Changing a minibinder against a UBC core domain

The surface this minibinder covers is a largely hydrophobic helical face, bordered by loops and several glutamates, on a UBC core domain-containing protein from an Acidobacteriota bacterium. All structures and binding effects here come from computation, not measurement.

Target: MQQDQFVRSRFPHFRRTTNRGDRIKWRGTLQPSPRSDLYDVEIAYEIPCRPHIQVVTPRLTTWGDLKRQPHTFRDGSLCVHQAHEWHGNKLIAETIIPWTCLWLAFYETWLETGCWLGEGTHPDLPEHSPFGEIVGAAA

Starting binder: MARRRRRLDLDNLSFEEKIEALSRILRELFSSKNEDLLRKARRALKKAKNSKRKEAASHILEKLAYIIQQFFGYFDIDEDED

This is the structural model for those sequences.
């Protein structure tokens, strides 16, 4: 698969964990700053679905009574882009992987400050979020 | 003949100097590099520049610089070689 060739070329430390024809998963570490944890992430891709991104370790944390972080789907996977920003013609190695690292930077800043400086609207916003502006009324 | 000593040096810069340095680097990279990451980085920089939450803005600027170095070759080789 073309995606796997570019992922392994750009990120030699990412390894493929499964490949069953039209479905592939990669596992690797991302670090948004020198002082950050090493985040072990899994990226799953199956045409025609969007890439599915999950942080395997460390366990992500949240503020106060929030049940999950901003910009996540109900299954806990990360929302690293708006729907129109990614199509199957784009390279995961040049989009999804760096965008996931950006998401982690926004997450860490949110943990420290309560402020999410990333973009976008999140489809599964917590109903009682104290960070309403964080969860994505971009307009 | 790789020039791997290119590093964004933000450690001793004021908030305004960090904004200017990242703005310059992003403008240079847009002429020659993958727009997808750069577009998101530019939006984050704009939000940090306009934010009244200066602690959060400063926090994200430092991470943004590291991410740009990591993915576009502004990478500090000395730490990796040793």
């Amino acid at each position: 698969m073309q995606q796997d060739q570019f992922v392994r070329s750009r990120f030699p430390h990412f390894r493929r964990t499964t490949n069953r024809g039209d479905r592939i998963k990669w596992r690797g570490t991302l670090q948004p700053s020198p002082r950050s944890d090493l985040y072990d992430v899994e990226i799953a891709y199956e045409i025609p679905c969007r890439p599915h991104i999950q942080v395997v370790t460390p366990r992500l944390t949240t503020w106060g009574d929030l049940k999950r972080q901003p910009h996540t789907f109900r299954d806990g996977s990360l929302c690293v882009h708006q729907a129109h920003e990614w199509h199957g013609n784009k390279l995961i190695a040049e989009t999804i992987i760096p965008w996931t690292c950006l998401w982690l930077a926004f997450y860490e800043t949110w943990l420290e400050t309560g402020c999410w400086l990333g973009e976008g609207t999140h489809p599964d916003l917590p109903e009682h979020s104290p960070f309403g502006e964080i969860v994505g009324a971009a307009a | 003949m790789a020039r791997r000593r290119r590093r964004l040096d933000l450690d001793n810069l004021s908030f305004e100097e960090k904004i200017e340095a990242l703005s310059r680097i992003l403008r240079e990279l847009f002429s020659s590099k993958n727009e997808d990451l750069l577009r998101k980085a530019r939006r984050a920089l704009k939000k940090a520049k306009n934010s009244k939450r200066k602690e959060a803005a400063s926090h994200i600027l430092e991470k943004l610089a590291y991410i740009i170095q990591q993915f576009f070759g502004y990478f500090d080789i000395d730490e990796d070689e040793d």

The binder lays its second and third helices across the target's P98, L102, A105 and F106. Each step is compared with the current lead, initially the starting binder. Changed positions always belong to the binder, and the residues they contact belong to the target.

1. Should R43E, A44V and L64K be made, predicted recognition of the target deteriorates sharply. No reliable pose emerges, so any explanation is inference. R43E puts an acid where arginine paired with E85 and E119, A44V adds bulk against F106, and L64K brings charge near hydrophobic L102.

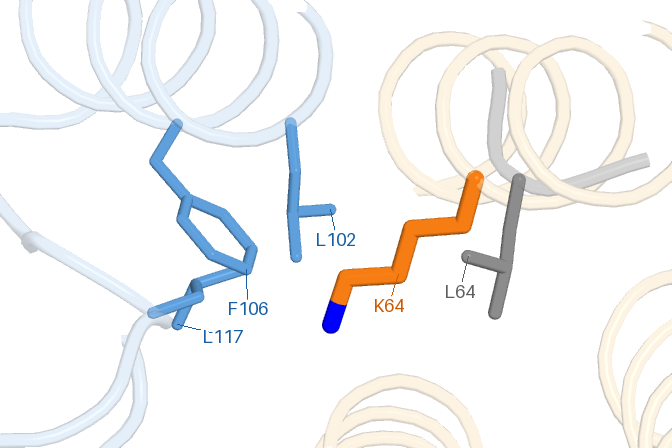
L64K near target L102, F106 and L117, with the old side chain gray, the new one orange and target residues blue. Dashes in these pictures mark polar contacts in a single prediction; a bond that most other predictions lack is treated as absent in the text.

2. In the N34Q, A57V, F71V variant, modelled binding is about as strong as in the current lead, which stays. Q34 keeps the hydrogen bond to the E94 backbone, and position 57 hardly participates. V71 gives up packing on F11 and C101, perhaps offset by a new salt bridge from binder K33 to E94.

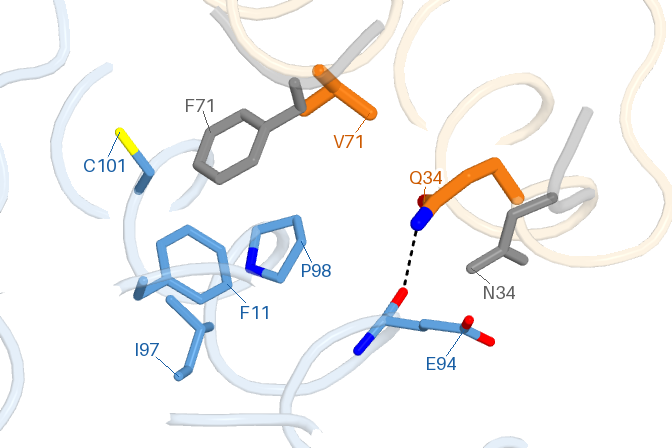
F71V and N34Q with target F11, E94, P98 and C101.

3. Carrying D36G, H59L and K63H, the design is predicted to bind more strongly and becomes the current lead. H63 trades a salt bridge to E108 for a hydrogen bond and packs on P32, S33 and A105. L59 retains packing on T109 and E112, while G36 surrenders the K90 salt bridge. The histidine's fit may help, but no change is isolated.

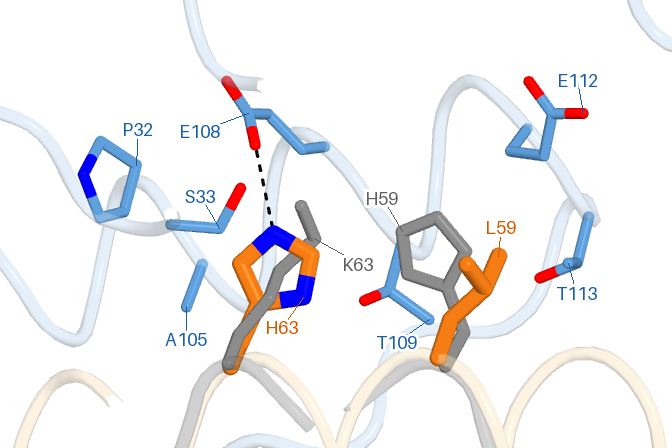
K63H and H59L with target P32, S33, A105, E108, T109 and E112.

4. Should R53I, A56P and Y66F be made, recognition is expected to decline. I53 loses the arginine's hydrogen bond to the T113 backbone and its packing on C115, a plausible cost. P56 keeps the alanine's contacts, and F66 still lies along the P32–P34 loop, adding Q31.

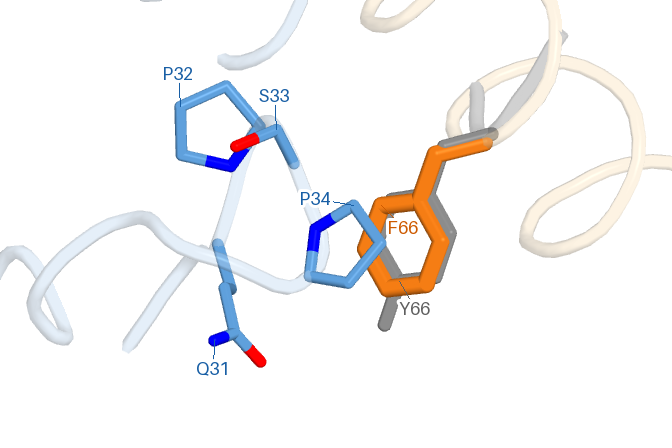
Y66F with target Q31, P32, S33 and P34.

5. In the A41G, R43I, A44P variant, computed binding is far weaker, with no dependable pose. Isoleucine cannot form the arginine's salt bridge to E119. Glycine and proline may also destabilize the second helix just where it faces L102 and F106.

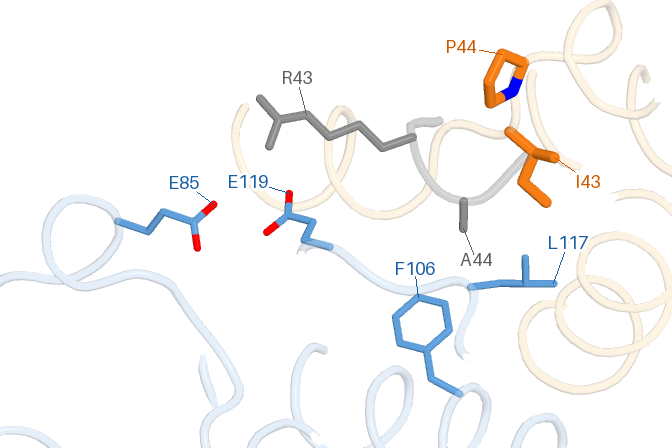
R43I and A44P, laid onto the earlier pose, with target E85, F106, L117 and E119.

6. Carrying N34E, R43Q and L64Y, the design is predicted to bind much more weakly. Q43 loses the E119 salt bridge, and E34 brings an acid near E94. Y64 packs on L102 and F106, which the leucine scarcely reached, but added contact need not mean a comfortable fit.

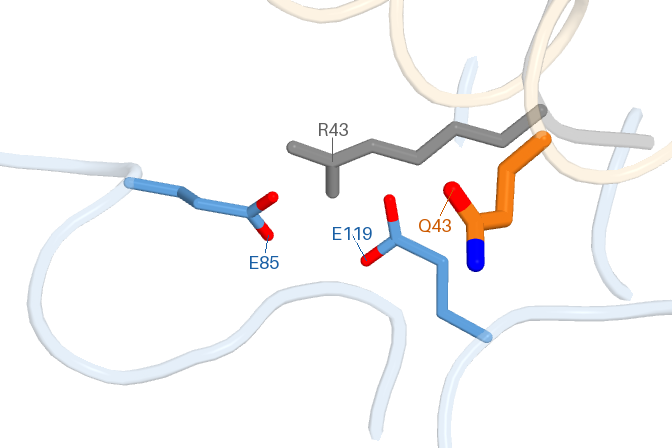
R43Q with target E85 and E119.

7. Should K33P, R43A and A56P be made, predicted recognition continues essentially unaltered, and the lead stays. P33 only grazes E94, A43 touches E119 without a salt bridge, and P56 still packs on T113 and C115. The arginine at 43 therefore looks dispensable, and A56P an unlikely sole cause of the decline in step 4.

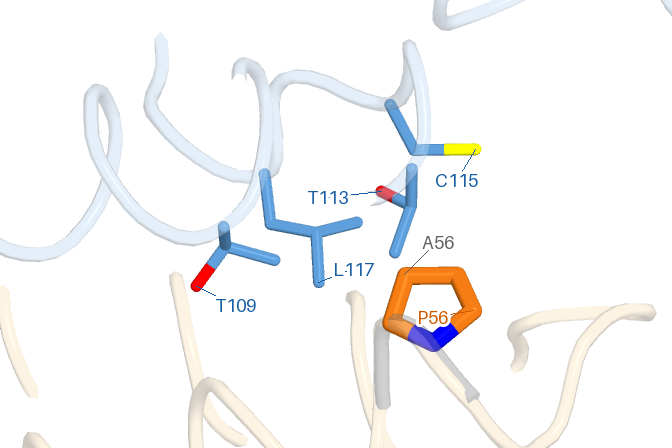
A56P with target T109, T113, C115 and L117.

8. In the N34D, Y66L, I67W variant, modelled binding is far weaker. D34 gains a salt bridge to K90, but L66 loses P32, and W67 leaves L102 for F11, P32 and P98 while keeping C101. Distant contacts with T113 and L117 also break, suggesting that the bulky indole unseats the helix.

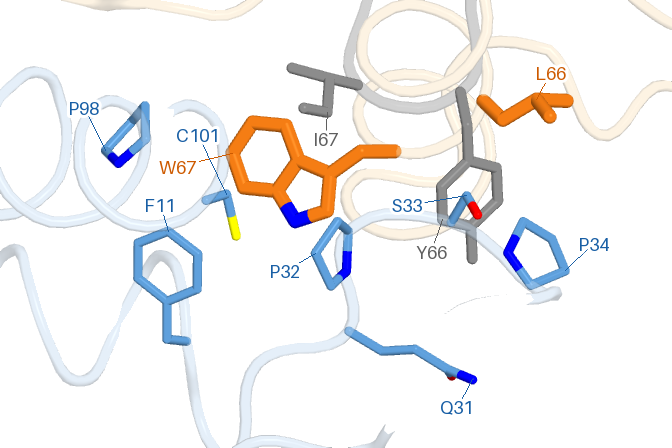
I67W and Y66L with target F11, P32, S33, P34, P98 and C101.

9. Carrying L37V, A56S and I60L, the design is probably a weaker binder, as modelled. The shorter V37 keeps P98 but loses L102, and L60 loses A105. S56 adds a hydrogen bond to T113, apparently too little to repay the thinner hydrophobic packing.

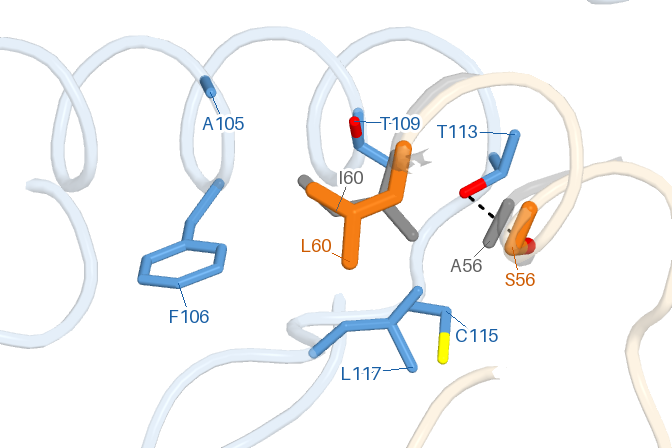
A56S and I60L with target A105, F106, T113, C115 and L117.

10. Should R6V, K40E and I60M be made, recognition is expected to deteriorate severely. The lysine at 40 bridged E85 and E119 while packing on W99 and L102. Glutamate keeps none of this and moves to L117 and G118 as the pose shifts. M60 preserves its predecessor's contacts and position 6 has no lasting ones, so charge reversal is the likeliest cause.

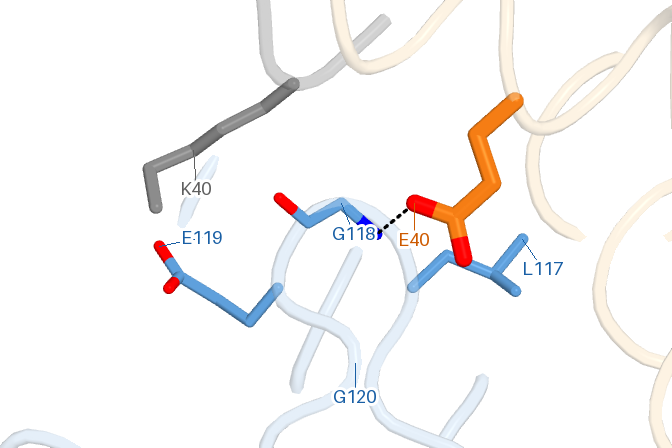
K40E, with the old binder laid onto the new pose, near target L117, G118 and E119.

11. In the E55A, I60W, I67M variant, predicted binding is much weaker. A55 lets go of T113, and W60 loses A105, while M67 retains C101 and L102. Tryptophan may be too large to settle against this helical face.

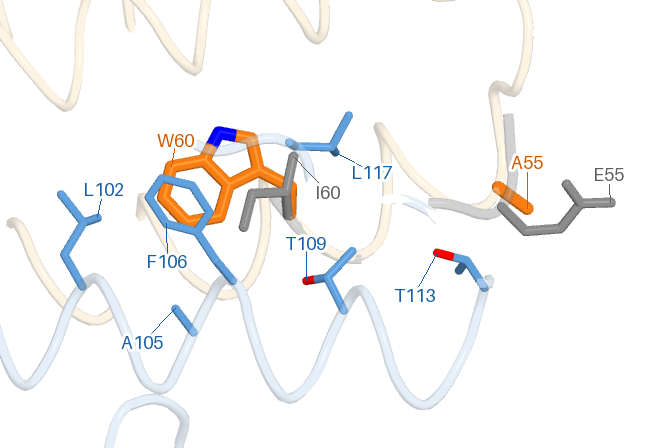
I60W and E55A with target A105, F106, T113 and L117.

12. Carrying K40E, I60T and Q70R, the design is computed to bind far more weakly. E40 sits close to the like-charged E85, the small, polar T60 holds only L117, and R70 loses the hydrogen bond to the Q31 backbone. New salt bridges from binder R43 and K47 apparently cannot compensate.

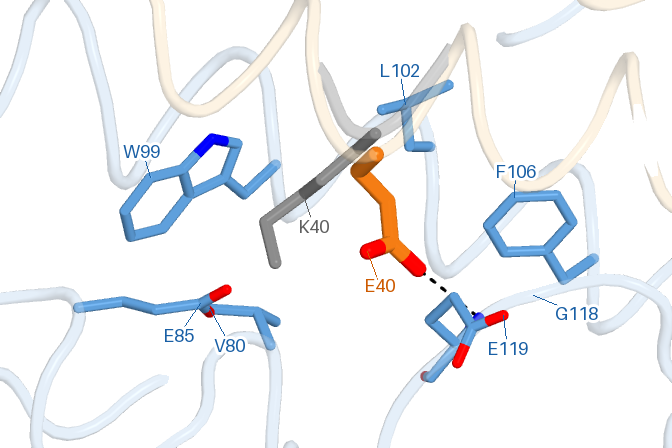
K40E with target E85, L102, F106 and E119.

13. Should D11E, E62S and I67R be made, predicted recognition falls steeply, leaving no credible pose. Position 11 is outside the interface, but S62 cannot keep the salt bridge to R35. R67 would put charge where isoleucine covered C101 and L102, probably at a considerable price.

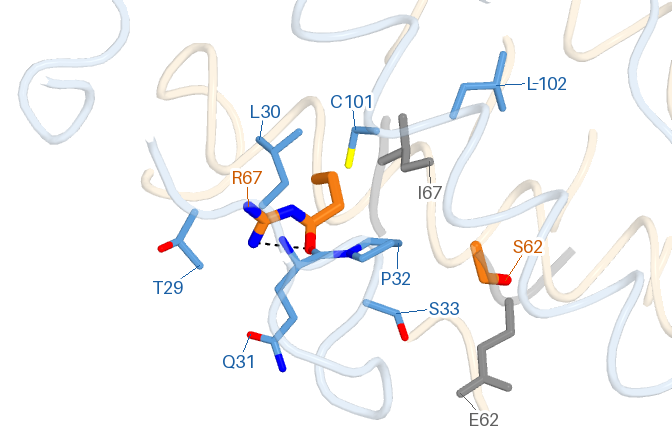
I67R and E62S with target P32, S33, C101 and L102.

14. In the K40Q, A56M, L64R variant, computed binding is far weaker and the pose is uncertain. Glutamine removes the charge between E85 and E119, methionine may crowd T113 and C115, and arginine is a poor chemical match for L102. Any of these could contribute.

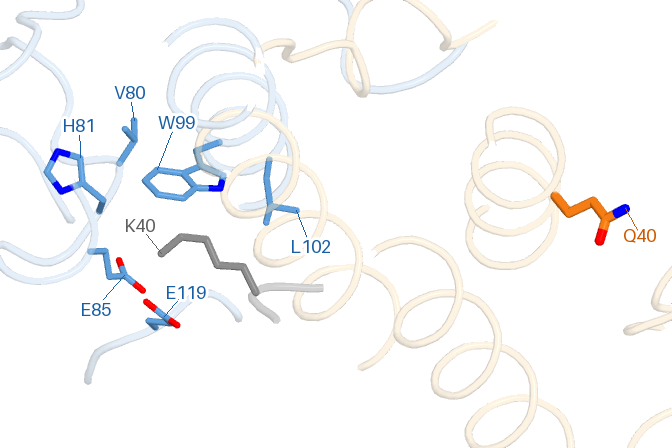
K40Q, laid onto the earlier pose, with target E85, W99, L102 and E119.

15. Carrying K33M, R53K and H63K, the design is predicted to bind more weakly. K63 restores the E108 salt bridge but gives up packing on P32 and S33, hinting that the ring suits this site better. K53 also loses the T113 backbone hydrogen bond, and M33 only brushes E94.

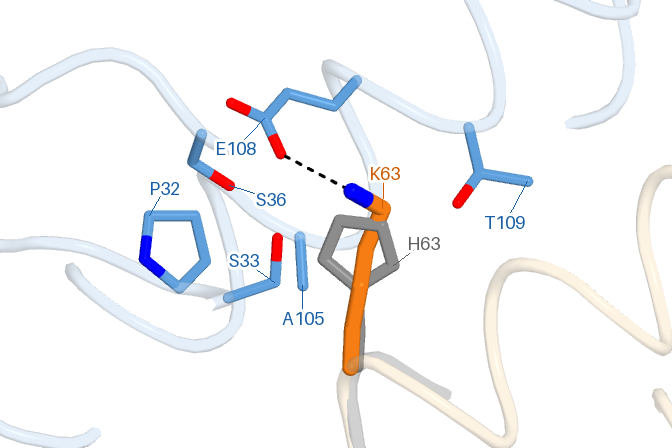
H63K with target P32, S33, A105 and E108.

16. Should N50S, K52R and I60M be made, recognition is expected to improve, and this variant becomes the current lead. Positions 50 and 52 make no lasting contact, and M60 covers A105, F106 and L117 just as isoleucine did. Flexible methionine may fit more easily, but the contacts do not explain the gain.

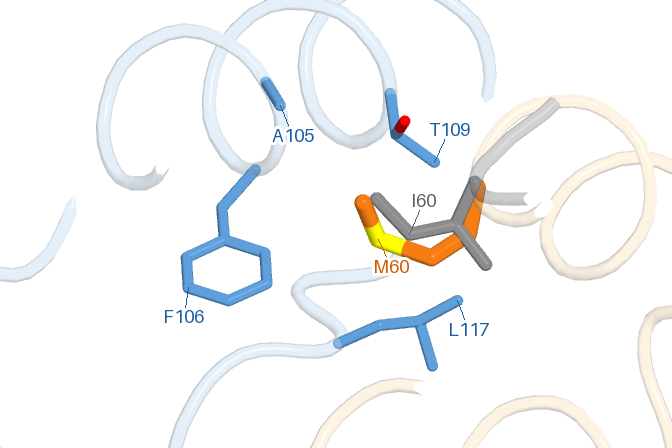
I60M with target A105, F106, T109 and L117.

17. In the L37F, A41W, H63K variant, modelled binding is much weaker and the pose shifts. F37 loses P98 and L102, W41 reaches L117, and K63 again drops P32 and S33. Binder K40 is drawn away from E85, W99 and L102, suggesting that the two aromatics displace the second helix.

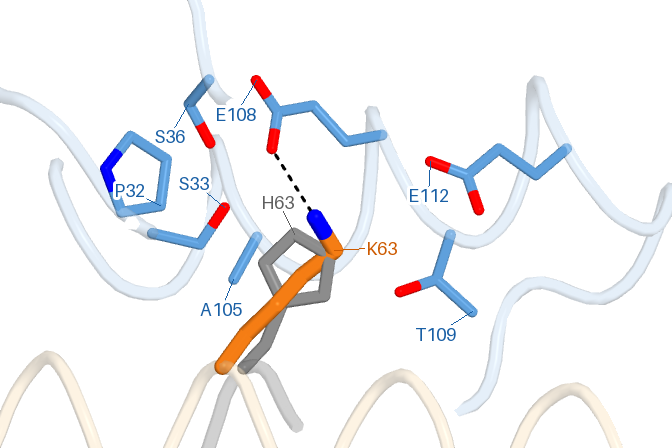
H63K with target P32, S33, A105 and E108.

18. Carrying K40Q, A44L and Q69L, the design is expected to bind more weakly. Q40 keeps L102 but loses W99 and the salt bridges, and binder R43 no longer pairs with E119. L44 still packs on F106 and position 69 stays clear of the target, so lost charge pairing is the likelier explanation.

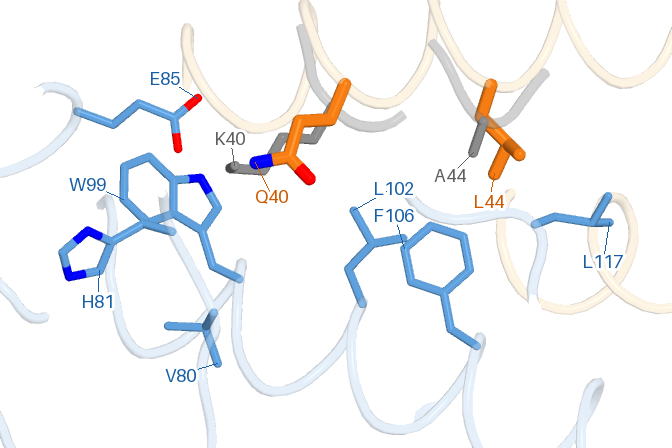
K40Q and A44L with target E85, W99, L102 and F106.

19. Should K33R, K40Q and E81D be made, predicted recognition deteriorates sharply. Q40 merely packs on E119, R33 leaves E94, and position 81 remains off the interface. The lysine at 40 is again the common thread with earlier losses, although it is never changed alone.

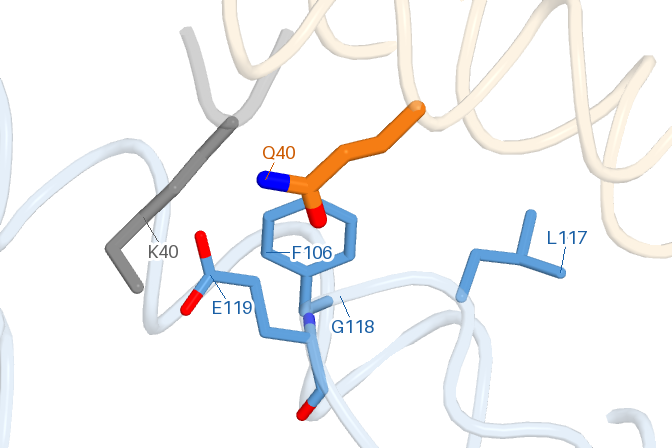
K40Q, with the old binder laid onto the new pose, near target F106, L117 and E119.

The best design is that of step 16, carrying D36G, H59L, K63H, N50S, K52R and I60M. It has a confidently modelled interface and is predicted to bind better than the start.

Final binder: MARRRRRLDLDNLSFEEKIEALSRILRELFSSKNEGLLRKARRALKKAKSSRRKEAASLMLEHLAYIIQQFFGYFDIDEDED

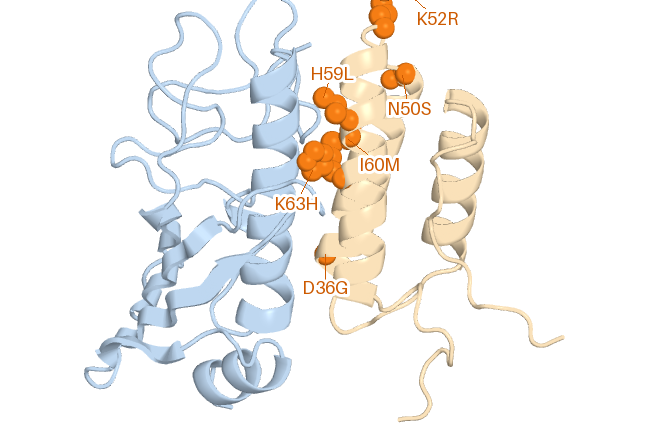
The final complex, with the target pale blue, the binder pale orange and side chains differing from the start as orange spheres.

The predictions favor a hydrophobic center of moderately sized binder side chains: L37 on target P98 and L102, M60 on A105, F106 and L117, and I67 on L102, with small A44 against F106. They favor lysine at binder position 40, whose chain lies on W99 and L102 while its charge meets E85 and E119; every variant replacing it fares worse.

At the rim, they favor binder H63 between target P32, S33 and E108, an aromatic at 66 along the same loop, and R53 beside C115. Binder positions 43 and 71 appear more tolerant. Since changes always come in groups, these assignments remain inferences. The predictions argue against acids facing E85 and E119, charge at binder positions 64 or 67, large aromatics at 37, 41, 60, 64 or 67, and helix breakers in the middle of the second helix.